Engineer: An exposed phenylalanine among methionines marks this site on the target, a sterol carrier family protein from Rhodobacterales.

The target sequence is MSDVMAEAEAALKAKLADADIGGTVKFDIEGEGAIMVDDGGVRQGDDAADVTLKADADTFREILDGSLNPTAAFMGGKLTVDGDMGLAMKLASELG

The starting minibinder, 93 residues long, is SFNLKGLTLPEQIAKTKTDIIDTIKLIPAIPVRMAQVRQEIADLKNNPGDLSEKEAKEKIKEKKAHLRNRKEFERLNKILLPELKEQLRRLQQ

Computed backbone of the complex, before any changes:
Amino acid sequence: MSDVMAEAEAALKAKLADADIGGTVKFDIEGEGAIMVDDGGVRQGDDAADVTLKADADTFREILDGSLNPTAAFMGGKLTVDGDMGLAMKLASELG
Amino acid sequence: SFNLKGLTLPEQIAKTKTDIIDTIKLIPAIPVRMAQVRQEIADLKNNPGDLSEKEAKEKIKEKKAHLRNRKEFERLNKILLPELKEQLRRLQQ
């Protein structure tokens, strides 16, 4: 059981509490696991999604604590996006 | 804009202006990043280093997907920019 997963889940719940996602987003934390986000909330899971955001734990931690802009992470290759890029851009706006 | 919920009119205007500036800066940066990724692919094809042939092919496949994603990102930002400018125009009336 990884503290990384619990920390990420808690941070995402806090940041996205009132967000209107409009789809299913998967956060794939390399070497740790995945977190699912949709209109029903935030939960650990590795299911099908409209978009998957993949990065290592340090990158996600920096994004979620506000020290790394998610667009910059994507442009630099630290964050990869698979699926609905428009949904990813909307989510980045909610996190930033 | 993506997220104006709960903002006063002056805050909505400021956020929209910031989003416009950021999008203007971002659009020309995308093709530069894509050129870098293309060079990385070429480098892997010419010299995979310590990677096996299979590992090199898998990394190339991932980088090609990165190119497709960045092309879509560029397209969406080019659509977003005029929408943000129209949003600002409406907020200032």
């Amino acid at each position: 059981m990884s503290d990384v997963m619990a920390e990420a889940e808690a941070a995402l719940k806090a940041k996205l509490a009132d967000a209107d996602i409009g789809g299913t987003v998967k956060f794939d934390i390399e070497g740790e696991g995945a977190i699912m986000v949709d209109d029903g909330g935030v939960r650990q899971g590795d299911d099908a999604a409209d978009v998957t955001l993949k990065a290592d734990a340090d990158t996600f931690r920096e994004i979620l604590d506000g020290s790394l802009n998610p667009t910059a992470a994507f442009m630099g290759g630290k964050l990869t996006v698979d699926g609905d890029m428009g949904l990813a851009m909307k989510l980045a706006s909610e996190l930033g | 804009s993506f997220n104006l919920k709960g903002l006063t009119l002056p805050e909505q205007i400021a956020k929209t202006k910031t989003d416009i500036i950021d999008t203007i800066k971002l659009i020309p940066a995308i093709p530069v990043r894509m050129a870098q990724v293309r060079q990385e692919i070429a480098d892997l094809k010419n010299n995979p280093g310590d990677l096996s042939e299979k590992e090199a092919k898998e990394k190339i496949k991932e980088k090609k997907a990165h190119l497709r994603n960045r092309k879509e990102f560029e397209r969406l930002n080019k659509i977003l920019l005029p929408e943000l400018k129209e949003q600002l125009r409406r907020l200032q009336q």

Analyst: Every structure and effect on binding here is a computed estimate, plausible but unmeasured.

Engineer: Mutations always refer to the binder. What about p.Glu58Lys + p.Gln87Glu, at helix 2 positions with no steady target contact?

Analyst: The variant scores far below the start and cannot be placed reliably on the target. The contacts don't explain why.

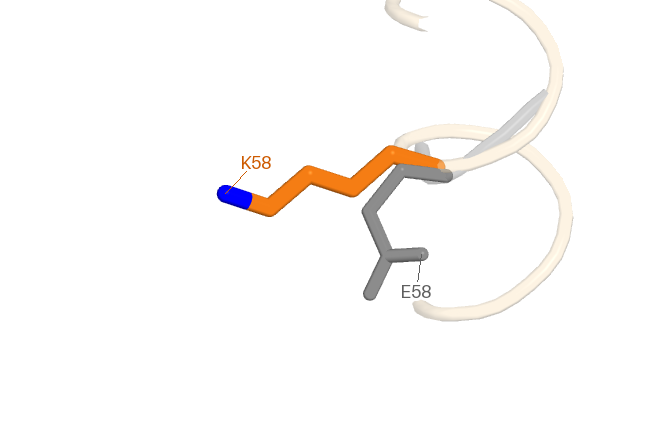
Close-up of p.Glu58Lys on the earlier pose, with the old side chain gray and the new orange; target residues, blue elsewhere, are too distant to draw. Throughout, dashed lines are the polar contacts of just the one model drawn; some don't hold up in repeat predictions, and the text doesn't count them.

Engineer: And p.Phe2Leu, where the loop phenylalanine grazes target Ser93?

Analyst: The score is essentially unchanged. Leu2 makes no lasting contact, so that light touch seems dispensable. The start remains the running best.

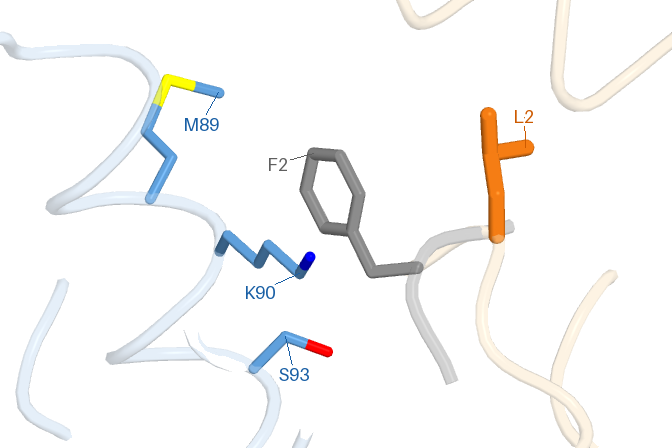
p.Phe2Leu with target Met89, Lys90 and Ser93.

Engineer: Binder Leu80, on helix 2, brushes target Met89. What does p.Leu80His do?

Analyst: It is predicted to weaken binding greatly, leaving the docking uncertain. A polar ring may suit this greasy edge poorly, or disturb the binder's own packing.

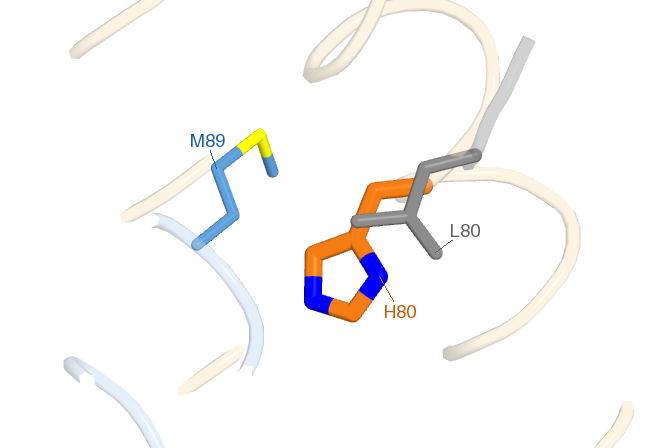
p.Leu80His beside target Met89.

Engineer: Take p.Phe2Ser + p.Ala14Arg + p.Ala56Arg + p.Phe73Tyr. Binder Phe2 skims target Ser93, the helical alanines lack steady contacts, and Phe73 on helix 2 nestles among target Thr71, Phe74, Met75, Met85 and Met89.

Analyst: The predicted effect is strongly negative, and no dependable complex emerges. Burying a hydroxyl in that nonpolar patch could be costly, but any of the mutations may contribute.

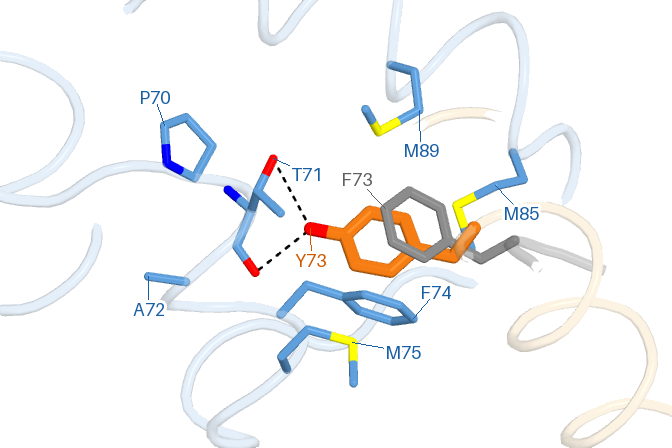
p.Phe73Tyr among target Pro70, Thr71, Ala72, Phe74, Met75, Met85 and Met89.

Engineer: What of p.Asn77Met? That helix 2 asparagine only just reaches target Met89.

Analyst: It is far inferior by the score, with the binder's placement unresolved. So slight an original contact offers little explanation.

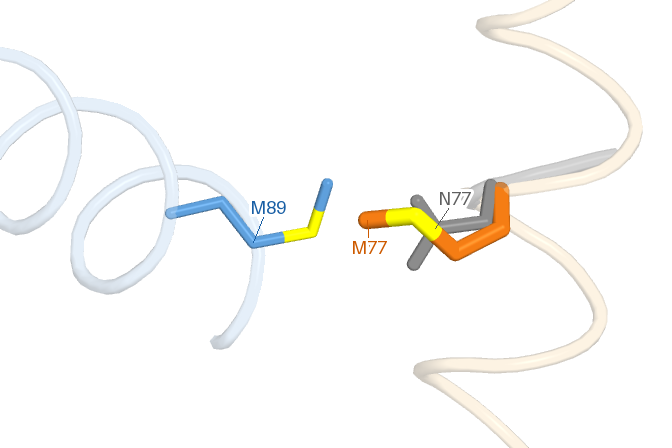
p.Asn77Met on the earlier pose, near target Met89.

Engineer: How about p.His66Met + p.Asn69Ser on helix 2? His66 rests against target Thr80, and Asn69 hydrogen-bonds to the backbone of target Val81.

Analyst: This pair scores above the start and becomes the running best. Both contacts with the target strand go: Met66 grazes target Gly77, and Ser69 sits against target Phe74. The small serine may fit more easily beside that ring, though neither mutation is tested alone.

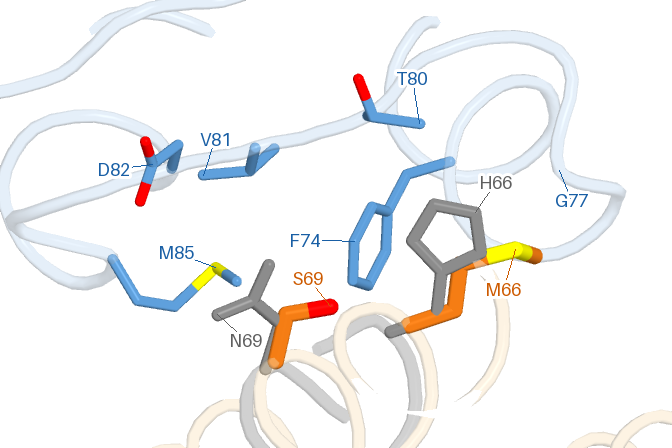
p.His66Met + p.Asn69Ser with target Phe74, Gly77, Thr80, Val81, Asp82 and Met85.

Engineer: On helix 1, binder Ile30 leans on target Met75. What happens with p.Ile30Tyr?

Analyst: It is predicted to destabilize the complex severely. No clear docking remains, perhaps because the long, rigid tyrosine cannot reproduce the fit of a compact, branched side chain.

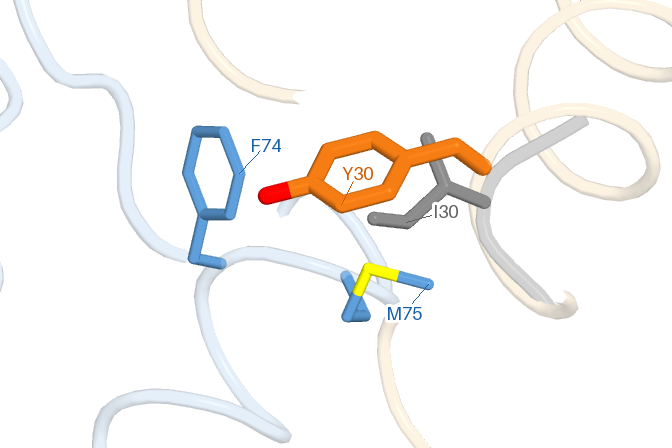
p.Ile30Tyr on the earlier pose, with target Phe74 and Met75.

Engineer: Consider p.Ala29Met + p.Ser69Tyr + p.Arg70Trp + p.Leu76Trp. Ala29 on helix 1 brushes target Met75. On helix 2, Ser69 and Arg70 meet target Phe74, Arg70 also hydrogen-bonds to the target backbone at Phe74 and Met75, and Leu76 covers target Met85 and Met89.

Analyst: The variant scores far below the running best and has no trustworthy pose. Every replacement adds bulk, so crowding is plausible, without a single identifiable culprit.

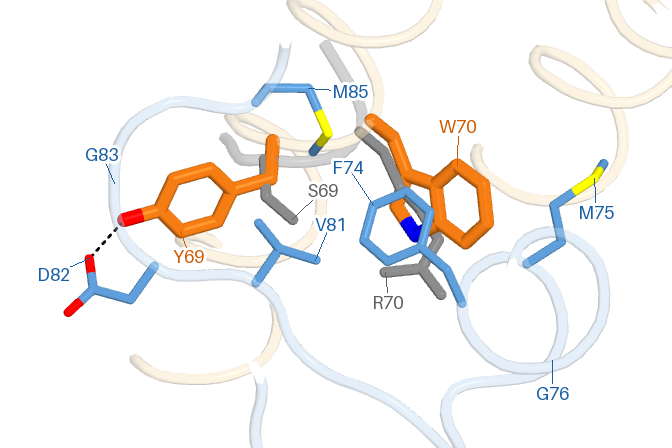
p.Ser69Tyr + p.Arg70Trp with target residues including Phe74, Met75, Val81 and Met85.

Engineer: And p.Asn3Tyr + p.Ser69Tyr? Loop residue Asn3 touches and hydrogen-bonds to target Glu94, while Ser69 adjoins target Phe74.

Analyst: The predicted effect is strongly negative. The binder docks differently, with Tyr3 skimming target Thr80. Tyr69 lies against target Pro70, Leu95 and Gly96 and hydrogen-bonds to the backbone of target Ala92. It may not fit the original site, though losing the Asn3 bond could also matter.

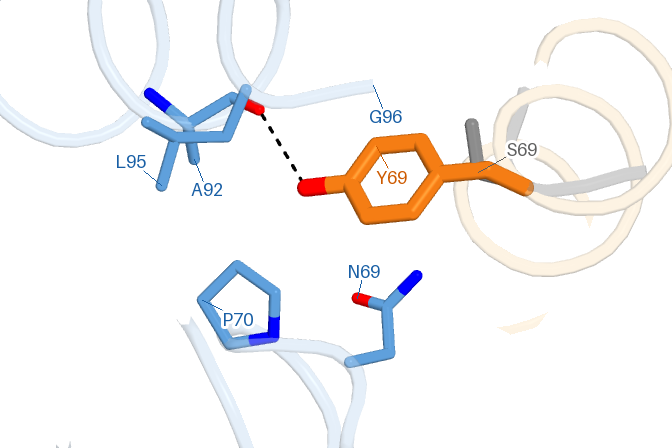
p.Ser69Tyr with the old binder laid onto the new pose, near target Asn69, Pro70, Ala92, Leu95 and Gly96.

Engineer: What about p.Ile30Met + p.Phe73Ile? Both original residues contact target Met75, and Phe73 also meets target Phe74, Met85 and Met89.

Analyst: Binding is predicted to weaken sharply, and the arrangement becomes uncertain. Both replacements are hydrophobic, so shape probably matters at one or both positions.

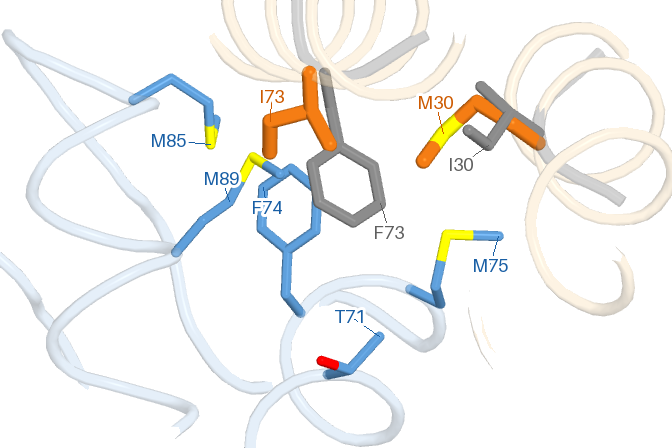
p.Ile30Met + p.Phe73Ile on the earlier pose, with target Thr71, Phe74, Met75, Met85 and Met89.

Engineer: Binder Leu26, on helix 1, presses against target Thr71 and Met75. How does p.Leu26Asp fare?

Analyst: By the score it is far inferior, with no reliable placement. Aspartate likely removes a fitted nonpolar contact and puts a charge against methionine.

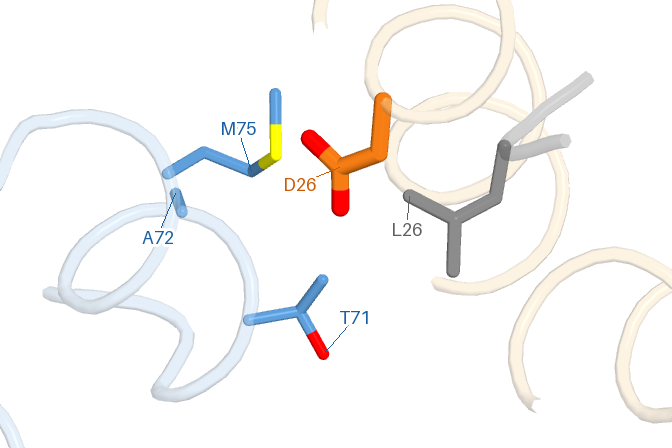
p.Leu26Asp with target Thr71, Ala72 and Met75.

Engineer: And p.Arg70His? The arginine lies along target Phe74 and hydrogen-bonds to the backbone there and at Met75.

Analyst: It is predicted to strengthen binding greatly, and joins the running best. His70 keeps the contact with target Phe74 without either hydrogen bond. A compact ring may suit that aromatic neighbor better than a flexible, charged chain that is costly to strip of water.

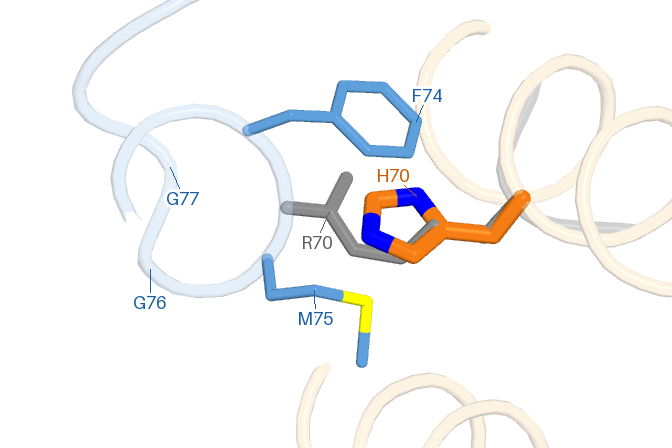
p.Arg70His with target Phe74, Met75, Gly76 and Gly77.

Engineer: Now p.Phe2Leu + p.Glu11Gln + p.Ile24Thr + p.His70Tyr. Phe2 currently rests on target Lys90 and Ser93, and His70 on target Phe74. Glu11 and Ile24, on helix 1, have no steady target partner.

Analyst: The predicted effect is positive, and all four carry forward. Leu2, Gln11 and Thr24 make no lasting target contact. Tyr70 touches target Phe74 and Met75 and hydrogen-bonds to the Phe74 backbone. Combining a ring with a hydrogen bond is the likeliest benefit, but the variant doesn't isolate it.

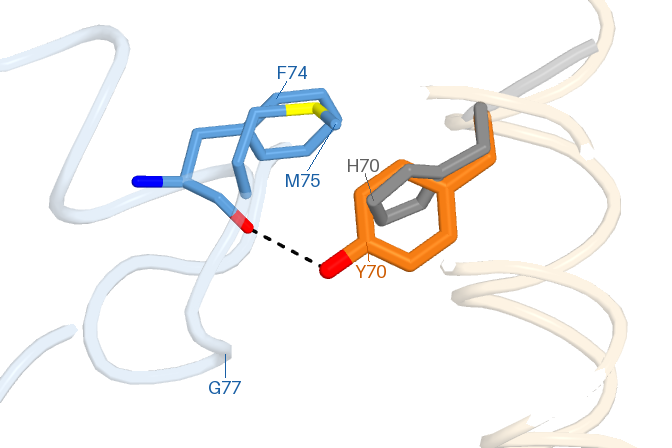
p.His70Tyr with target Phe74, Met75 and Gly77.

Engineer: What of p.Asn3Lys + p.Leu26Tyr + p.Glu72Trp + p.Leu76Ile? Asn3 now only grazes target Glu94, and Leu26 meets target Thr71 and Met75. On helix 2, Glu72 and Leu76 share target Met85, with Leu76 also reaching Met89.

Analyst: It scores far below the running best, and no convincing pose appears. Larger rings or altered branching could spoil the fit around the methionines, but the effects can't be separated.

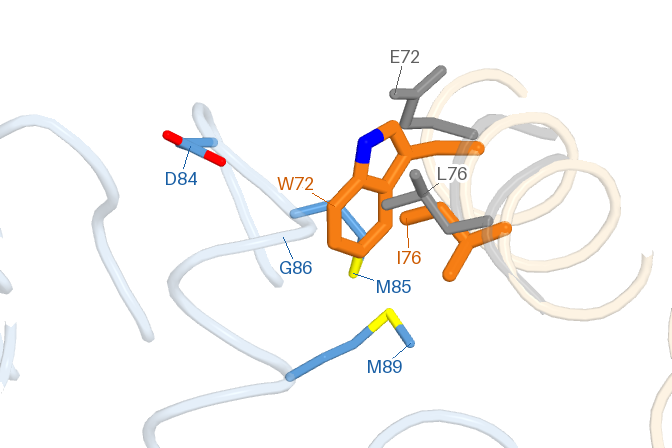
p.Glu72Trp + p.Leu76Ile on the earlier pose, with target Asp84, Met85, Gly86 and Met89.

Engineer: How about p.Leu26Phe + p.Leu76Ala, replacing the leucine on target Thr71 and Met75 and the one on target Met85 and Met89?

Analyst: The pair is predicted to destabilize the complex greatly. Phe26 retains only target Thr71, and Ala76 only target Met89. Binder Lys15 gains a hydrogen bond to target Ser93, while binder Arg33 and Tyr70 gain bonds to the target backbone at Gly76 and Met75, respectively. These apparently cannot repay the lost methionine packing.

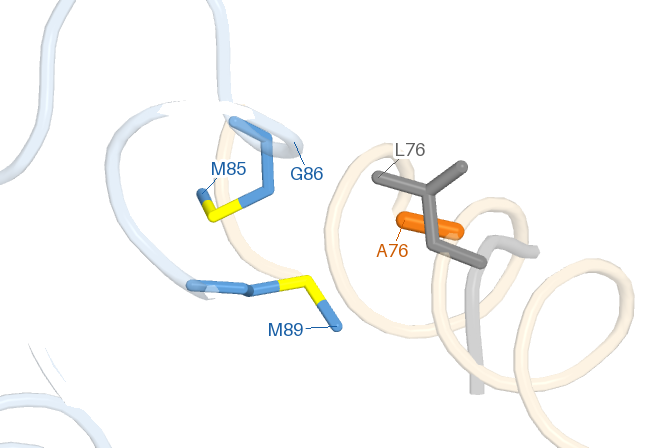
p.Leu76Ala with target Met85, Gly86 and Met89.

Engineer: And p.Ala29Ile + p.Phe73Tyr? Ala29 skims target Met75, while Phe73 sits among target Thr71, Phe74, Met75, Met85 and Met89.

Analyst: That variant is inferior by the score. Ile29 still only skims target Met75, and Tyr73 loses target Thr71 but keeps the rest. Binder Tyr70 gains a hydrogen bond to the backbone of target Met75. The new hydroxyl may sit poorly in the nonpolar patch, although Ile29 could contribute.

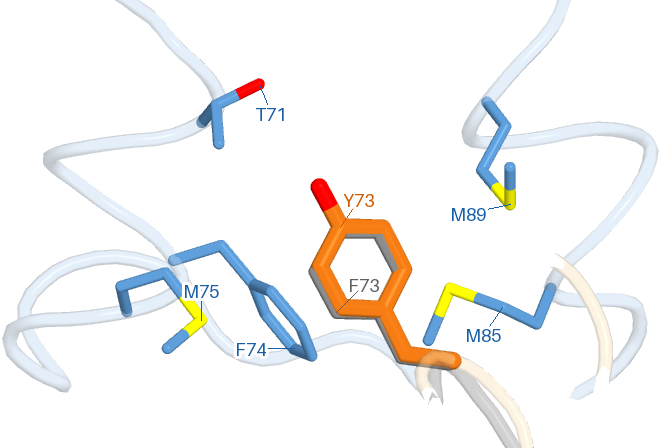
p.Phe73Tyr with target Thr71, Phe74, Met75, Met85 and Met89.

Engineer: Which design is best overall?

Analyst: The one carrying p.Phe2Leu + p.Glu11Gln + p.Ile24Thr + p.His66Met + p.Asn69Ser + p.Arg70Tyr. It scores far above the start, and its interface is predicted with confidence.

Its sequence is SLNLKGLTLPQQIAKTKTDIIDTTKLIPAIPVRMAQVRQEIADLKNNPGDLSEKEAKEKIKEKKAMLRSYKEFERLNKILLPELKEQLRRLQQ

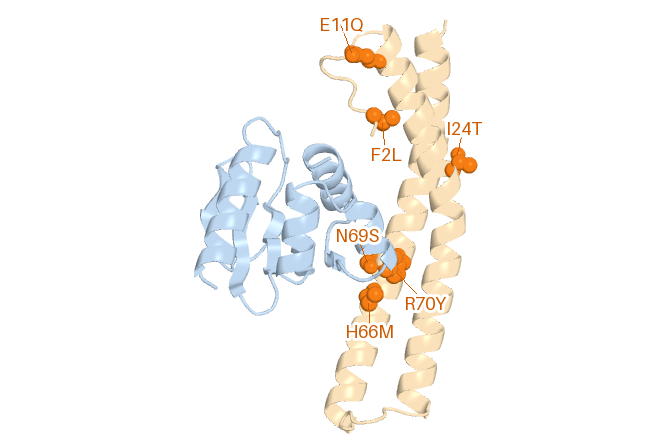
The whole final complex, with the target pale blue, the binder pale orange and side chains that differ from the start as orange spheres.

Engineer: So what does this target want from a binder?

Analyst: The predictions favor closely fitted, mostly nonpolar cover over target Phe74, Met75, Met85 and Met89, centered on binder Phe73. On helix 1, aliphatic Leu26 and Ile30 hold target Met75 while Arg33 hydrogen-bonds to its backbone. On helix 2, Leu76 covers the other two methionines, with Glu72 alongside target Met85. Beside target Phe74, the favored binder residues are a single ring at position 70, histidine or tyrosine, and probably a small side chain at 69.

The predictions disfavor aspartate at binder position 26, tyrosine at 30, methionine at 77 and histidine at 80. Combined mutations also argue, less directly, against replacing Phe73 or Leu76 and against large rings at 26, 69 or 72. Extra hydrogen bonds appear to be a poor trade for snug packing on the methionines.